# An antibody Fv against ketosteroid isomerase

Target, bacterial ketosteroid isomerase: MTNLEKSTTLLKQAYAAFNARDMEGALSTMHADVEWPNGMEGGTVHGHEGVREYWTRQWGMINPHVGPVSFELDSSGSVVVGVHQVVRDLSGKILLDRMVQHVYSVKEGLIQSMTIRD

Starting Fv: VH: QVQLQQSGPRLVRPSQTLSLTCAISGDSITNKYANYSWIRQSPSRGLEWLGRTSYRSRWQDDYAVSVKSRITVNPDTSRNQFTLQLNSVTPEDTALYYCARRSNKKSEKSTLKEYWGQGTLVTVSS VL: QSALTQPASVSGSPGQSITISCTGTSSDVIYIGYVSWYQQHPDKAPKVLLYEVSKRPSGVSSRFSGSKSGNTASLTISGLQAEDQADYHCSSPVLPGTRVFGGGTKLTVL

Predicted starting complex, target first:
Amino acid sequence: MTNLEKSTTLLKQAYAAFNARDMEGALSTMHADVEWPNGMEGGTVHGHEGVREYWTRQWGMINPHVGPVSFELDSSGSVVVGVHQVVRDLSGKILLDRMVQHVYSVKEGLIQSMTIRD
Amino acid sequence: QVQLQQSGPRLVRPSQTLSLTCAISGDSITNKYANYSWIRQSPSRGLEWLGRTSYRSRWQDDYAVSVKSRITVNPDTSRNQFTLQLNSVTPEDTALYYCARRSNKKSEKSTLKEYWGQGTLVTVSS
Amino acid sequence: QSALTQPASVSGSPGQSITISCTGTSSDVIYIGYVSWYQQHPDKAPKVLLYEVSKRPSGVSSRFSGSKSGNTASLTISGLQAEDQADYHCSSPVLPGTRVFGGGTKLTVL
């Protein structure tokens, strides 16, 4: 398998776990020192415990769904994922429905970092 | 110790561009755990968040809907500062303008730090 | 357009506890679980008291505490002191990546 094919498999697994609220499944795709964006405060959260706290708080307030629709390598070797993002409140009302890009650094078969690009 | 020093004009004429600068000392503006914001305050509107810039792998910006068509926040890494540009100002843009730096350390411990500039009163008048 | 509603004023006597509310509207994408609270004395910049509902930055007195229930966050000031007389603002993220402030609450210590 190419490096892009391996990363695509990894990232599809991560998105499926997130959408299923499978915290440990999603964290298993990430390095222990992962850097993840904090969409609420800005900046980043660090490590599995940082991501766990951030998602637990988020899932207590909203019901996000992130659907990957495309995967590409950029010139720096990052994986750029086209994402259909739908965020509902806990009653099911749609709050946000848009296309965004997620840019991943994947190292040694695990997610090292992600940034969100509009 | 992080400090924010604001500079810029106190009087701007309608239809002109309001430009303010916020210089950072005590840390690099490229700190990936920080973001840099402009906030203004007036008697009629209270505190109003205008926008921010933050550095990750590249600079990323977020702007309040009310000013999105007119605002730019520009980082300047060589001078360790960031600027507010607000185009086509009207008297309703008269306010006390603040810059702010908000950061969280990379550990799971609660370590928020937030520093505000001294404020710059900008009057938009003919 | 304040998507966060605060009472315009509250008052209390020295030694009492008071609570200030901050309510997000049901139609907004307000993340009340990420609310921050600020204290602002006259002619001074706001100072952060709490973030993420109840977390205190270093150097903030434990007399300031925070909670949330449903769509409402609360700031509680216990052992009220004269120097607590100030304006108090809540702030919260808004989807997809902006922020909003509440209208502010003037606390009078009687």

All structures and binding outcomes here come from computation, not experiment. Binder residues carry H: or L: for the heavy or light chain, and target residues have no prefix. Numbering is sequential along each chain.

## The site

The site centres on the target loop containing Met40 and Glu41. H:Arg102 and L:Arg99 form salt bridges with Glu41, while L:Tyr31 and L:Tyr34 cover Met40 and Met61. The heavy chain reaches the strand residues Glu35, Gly43, His46 and Thr115, and CDR-L2 faces Glu53 and Arg57 on a helix. Each trial modifies the reference, meaning the best design so far, which is initially the starting Fv.

## Around Met40 and Glu41

Trial 1 changes L:Val53 to Gln and L:Arg99 to Lys. The variant is predicted to perform worse than the reference and is dropped. L:Val53 only grazes Arg57, whereas L:Arg99 pairs with Glu41. Lysine keeps the charge but may lack the reach and geometry of arginine. The variant has no reliable modelled placement to confirm this.

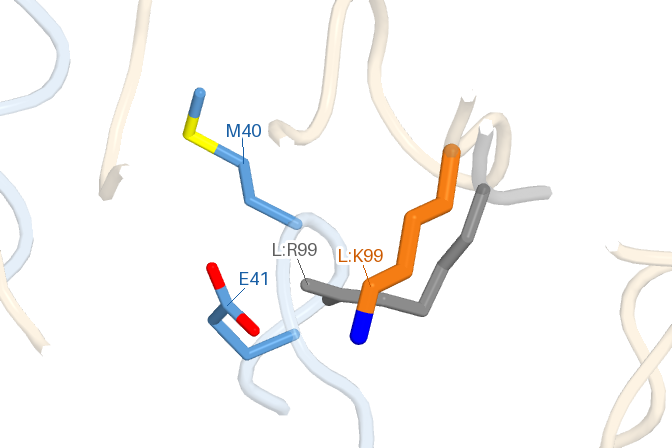
L:Arg99 to Lys beside Met40 and Glu41, with the old side chain gray, the new one orange and target residues blue. Only one of the repeated predictions is pictured each time, with dashes for its possible hydrogen bonds; the text goes by what most predictions agree on, which may be fewer bonds.

Trial 2 changes H:Asn35 to Ser, L:Ser27 to Gly and L:Tyr34 to Arg. The computed outcome is a large loss of engagement, so the reference stands. H:Asn35 normally hydrogen-bonds to the Glu41 backbone, L:Ser27 skims Lys93, and L:Tyr34 nestles among Met40, Glu41, Tyr54, Arg57 and Met61. The new contacts are uncertain, but arginine plausibly fits poorly between methionines and another arginine.

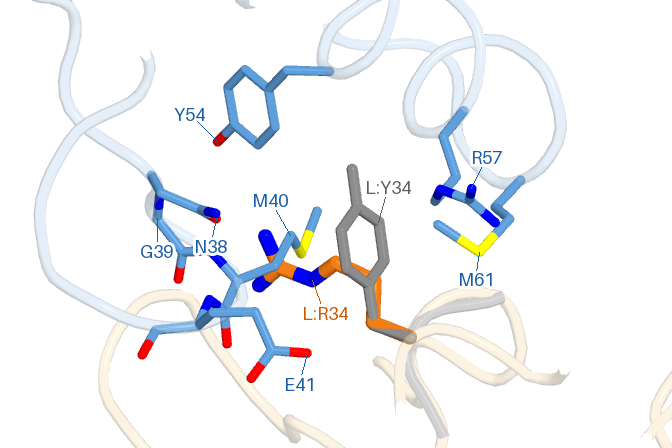
L:Tyr34 to Arg, overlaid on the earlier pose, near Met40, Tyr54, Arg57 and Met61.

Trial 3 changes H:Arg56 to Gln and L:Tyr34 to Leu. Here the pair raises predicted binding and becomes the reference. Glutamine keeps the hydrogen bond to the Gly43 backbone while shedding a positive charge. Leucine gives up the contact and backbone hydrogen bond with Tyr54 but still meets Met40, Glu41, Arg57 and Met61. Elsewhere, H:Tyr33 gains contact with His46 and H:Asn104 bonds to the Gly42 backbone. Smaller side chains may let the Fv settle better, though neither change is isolated.

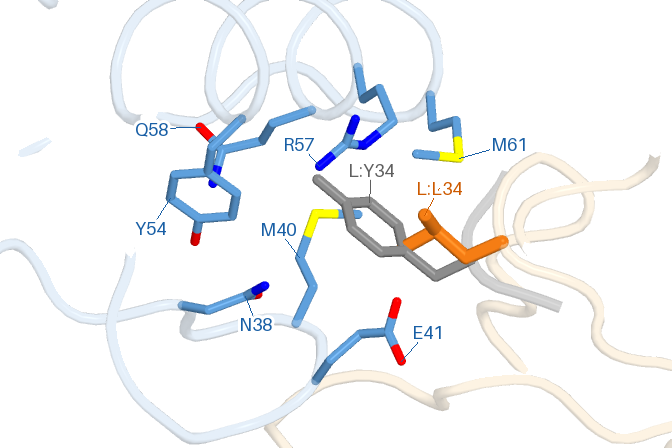
L:Tyr34 to Leu among Met40, Glu41, Tyr54, Arg57 and Met61.

## The strands flanking the loop

Trial 4 changes L:Val29 to Glu and L:Pro96 to Phe. The combination is modelled as affinity-reducing and is set aside. Valine rests against the target's Leu95, a nonpolar contact that glutamate does not maintain. Phenylalanine meets the target's Leu96 more fully than proline does, and L:Asp28 gains a salt bridge with Lys93, but these gains apparently fall short.

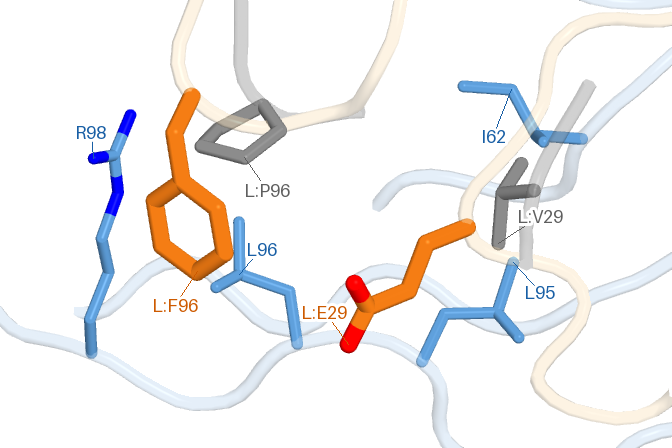
L:Pro96 to Phe and L:Val29 to Glu near target residues Ile62, Leu95, Leu96 and Arg98.

Trial 5 changes H:Ser54 to Tyr and H:Lys105 to Phe. The variant is expected to associate more readily than the reference and replaces it. Serine hardly reaches Gly43, while tyrosine lies against Gly42 and Gly43, where the absence of side chains leaves backbone open to a ring. Phenylalanine forfeits lysine's salt bridge with Glu53 and finds no lasting partner. Tyrosine is thus the likelier contributor, although the changes come together.

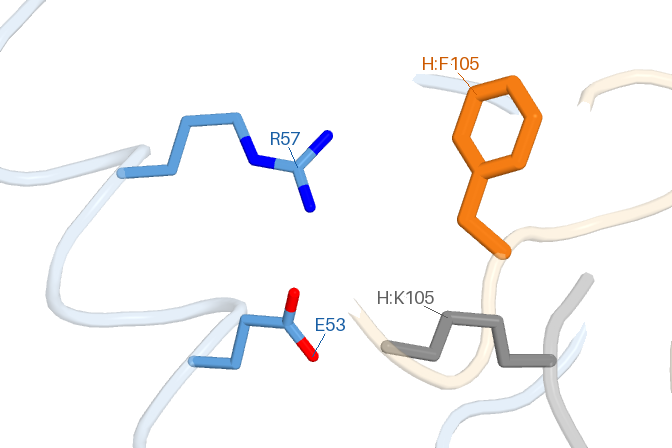
H:Lys105 to Phe near Glu53 and Arg57.

Trial 6 changes H:Tyr55 to Leu and H:Ser57 to Thr. Predicted performance is about on par with the reference, which stays. Before and after, position H:55 only brushes Thr44, and H:57 brushes Ser113 and Thr115. Such marginal contacts probably contribute little.

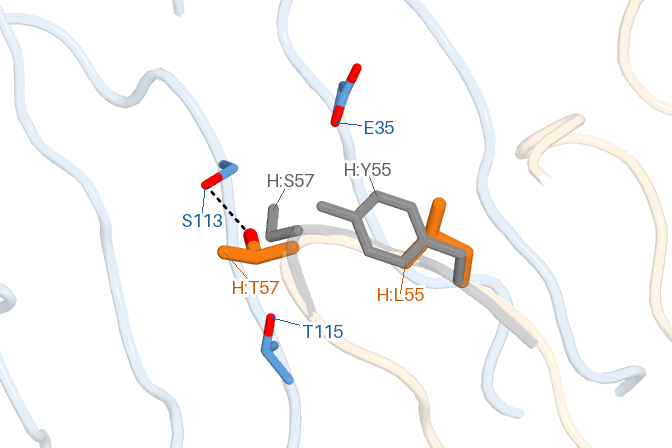
H:Ser57 to Thr and H:Tyr55 to Leu near Glu35, Ser113 and Thr115.

Trial 7 changes H:Tyr33 to His, H:Asn35 to Glu and H:Gln56 to Asp. The predicted result is a large loss of engagement, and none is kept. In the reference, H:Tyr33 leans on His46 and H:Asn35 bonds to the Glu41 and Gly42 backbone. H:Gln56 fits against Pro37, Thr44 and Thr115 and bonds to the Met114 backbone. The variant cannot be placed with confidence. Its carboxylates may fail because they cannot donate hydrogen bonds and sit near an already acidic surface.

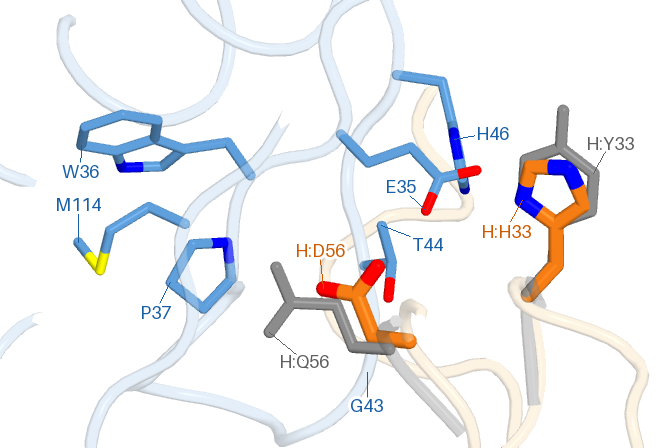
H:Gln56 to Asp and H:Tyr33 to His, overlaid on the earlier pose, near Glu35, Pro37, Thr44, His46 and Met114.

## The methionine patch and the heavy-chain face

Trial 8 changes H:Arg58 to Ser and L:Leu34 back to Tyr. Here the pair sharply lowers computed binding and is discarded. Serine removes a positive charge near Arg117 and makes no stable contact. Tyrosine adds Glu41 and Arg57 to leucine's contacts with Met40 and Met61. Both look harmless or helpful, so the contacts do not explain the loss.

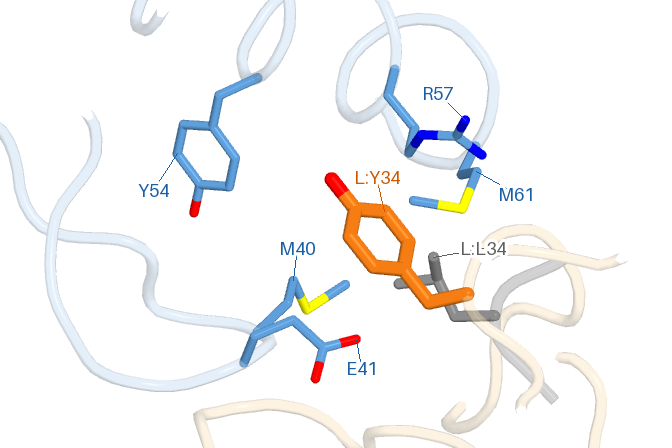
L:Leu34 to Tyr beside Met40, Glu41, Tyr54, Arg57 and Met61.

Trial 9 changes H:Tyr54 to Ser, H:Gln56 to Asp and L:Pro96 to Phe. The set is predicted to be strongly affinity-reducing and is not kept. The Fv shifts on the target. Serine loses the ring's contact with Gly42 and Gly43, aspartate lies against His46 instead of glutamine's partners, and H:Asn35 loses its bond to the Glu41 backbone. Phenylalanine keeps Arg98 and adds Asp118, and H:Arg58 pairs with Glu35, seemingly without compensating.

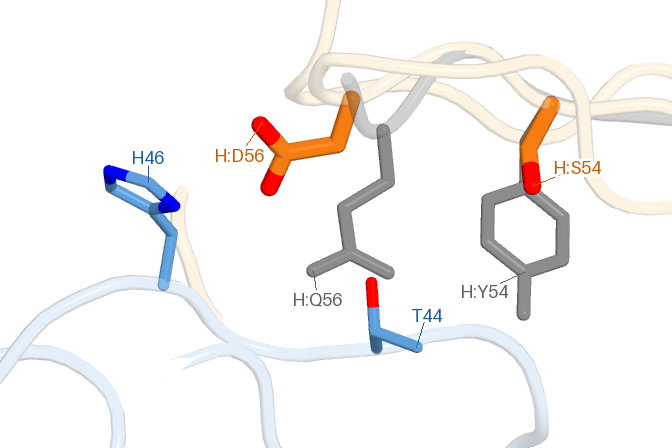
H:Gln56 to Asp and H:Tyr54 to Ser near Thr44 and His46, with the old binder overlaid on the new pose.

Trial 10 changes H:Lys32 to Thr and H:Ser57 to Asn. The variant is expected to associate less readily, so the reference holds. Threonine replaces lysine's packing against His46 with a hydrogen bond, and asparagine turns a glancing contact with Ser113 into another. These contacts leave the decline unexplained, though new hydrogen bonds do not always repay the cost of displacing water.

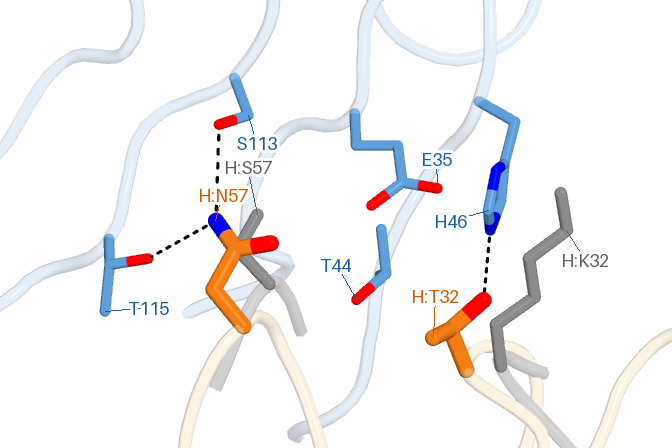
H:Lys32 to Thr and H:Ser57 to Asn near Glu35, His46, Ser113 and Thr115.

Trial 11 changes H:Tyr33 to His and L:Leu34 to Tyr. The variant is predicted to perform far worse than the reference and is dropped. Histidine loses the His46 contact and only skims Glu35 and Thr44. L:Tyr34 recovers its starting contacts, including the Tyr54 backbone bond, while L:Leu95 parts from the target's Leu95. Both returns to tyrosine accompany large losses, suggesting that its bulk disturbs the wider fit, but each has a companion change.

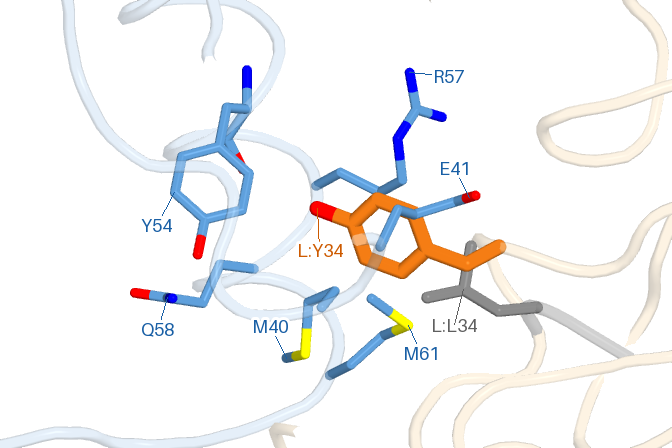
L:Leu34 to Tyr among Met40, Tyr54, Arg57, Gln58 and Met61.

## CDR-H3 and the rim

Trial 12 changes H:Ser107 to Ala, L:Ser27 to Tyr and L:Arg99 to Lys. The computed outcome is a loss of engagement, and the reference stays. Position H:107 remains at the fringe of Glu53, and tyrosine makes fuller contact with Lys93 than serine does. Lysine, however, loses the Glu41 salt bridge. Together with trial 1, this suggests that positive charge alone is insufficient at L:99.

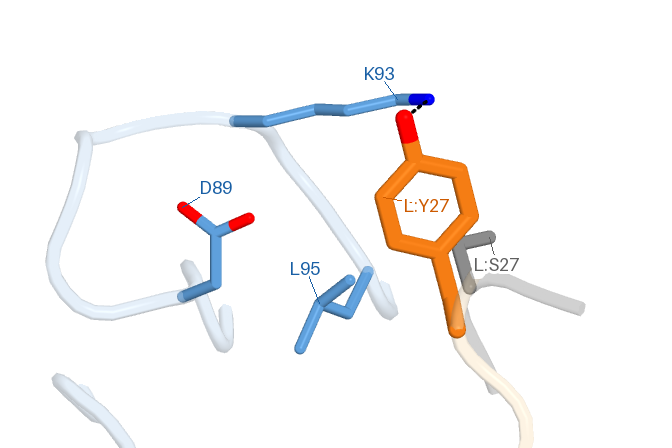
L:Ser27 to Tyr near target residues Asp89, Lys93 and Leu95.

Trial 13 changes H:Gln60 to Lys, H:Glu108 to Arg and L:Tyr31 to Leu. Here the set raises predicted binding and becomes the reference. Lysine hydrogen-bonds to the backbone of Ile116, a residue that glutamine only grazes. Arginine replaces an acid near Glu53 and forms a salt bridge with Glu49, a plausible benefit beside these two helix glutamates. Leucine keeps Met40 but releases Met61 and Ile62. The individual contributions cannot be separated.

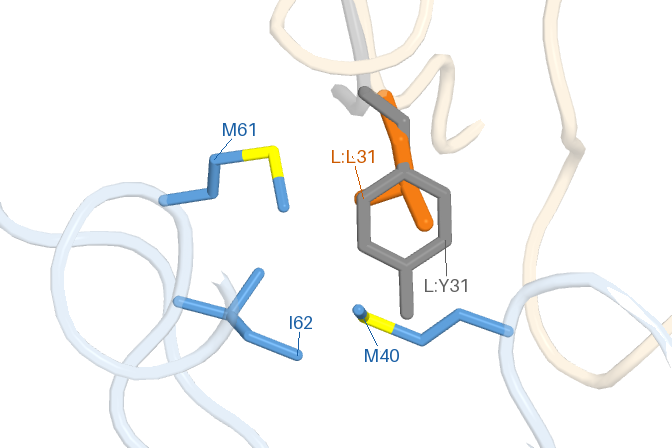
L:Tyr31 to Leu beside Met40, Met61 and Ile62.

Trial 14 changes H:Asn104 to Thr and L:Ile30 to Val. The pair is modelled as roughly affinity-neutral and is not adopted. Where asparagine makes only light contacts, threonine meets Gly43, bonds to the Thr44 backbone and uses its own backbone to bond to Asn38. H:Lys106 loses contact with His46, perhaps offsetting this. Neither residue at L:30 consistently touches the target.

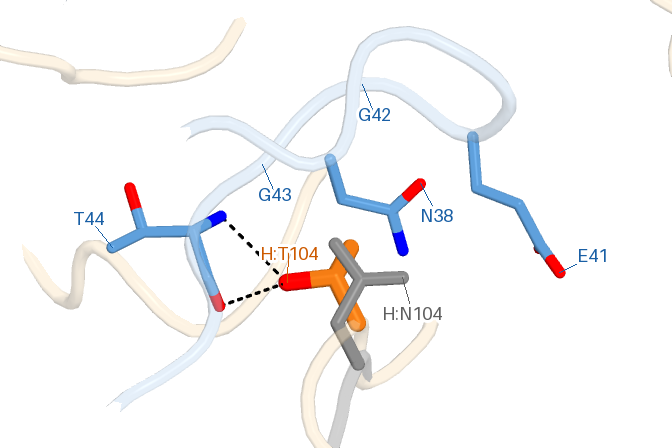
H:Asn104 to Thr near Asn38, Gly43 and Thr44.

## The whole interface

The best design comes from trial 13 and is predicted to bind far better than the start. It carries H:Tyr54, H:Gln56, H:Lys60, H:Phe105, H:Arg108, L:Leu31 and L:Leu34.

Final Fv: VH: QVQLQQSGPRLVRPSQTLSLTCAISGDSITNKYANYSWIRQSPSRGLEWLGRTYYQSRWKDDYAVSVKSRITVNPDTSRNQFTLQLNSVTPEDTALYYCARRSNFKSRKSTLKEYWGQGTLVTVSS VL: QSALTQPASVSGSPGQSITISCTGTSSDVILIGLVSWYQQHPDKAPKVLLYEVSKRPSGVSSRFSGSKSGNTASLTISGLQAEDQADYHCSSPVLPGTRVFGGGTKLTVL

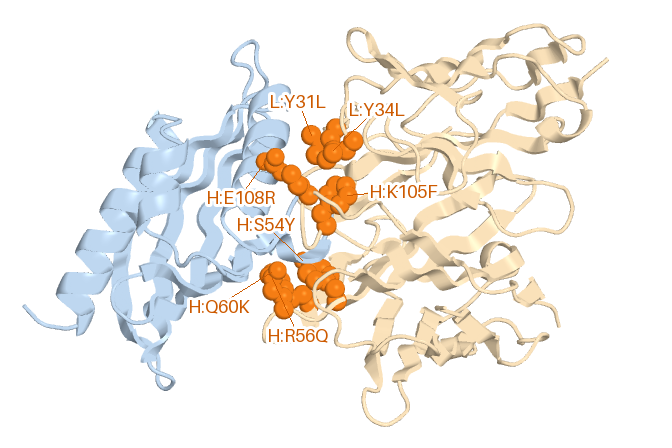
The final complex, with the target pale blue, the binder pale orange and side chains that differ from the start as orange spheres.

The predictions favor a binder that answers the target's acids with bases: H:Arg102 and L:Arg99 at Glu41, H:Arg108 at Glu49, H:Lys32 at Glu35 and L:Lys55 at Glu53. From Glu41 to His46, they favor neutral hydrogen-bonding amides at H:35 and H:56, with tyrosines at H:33 and H:54. Around Met40, they favor leucine at L:34 and accept it at L:31, while nonpolar L:Val29 suits the target's Leu95.

Since every trial combines changes, these preferences remain inferences. The predictions argue against acids at H:35, H:56 or L:29, lysine at L:99, histidine at H:33, phenylalanine at L:96, and arginine or tyrosine at L:34, even where the larger side chain touches more of the target.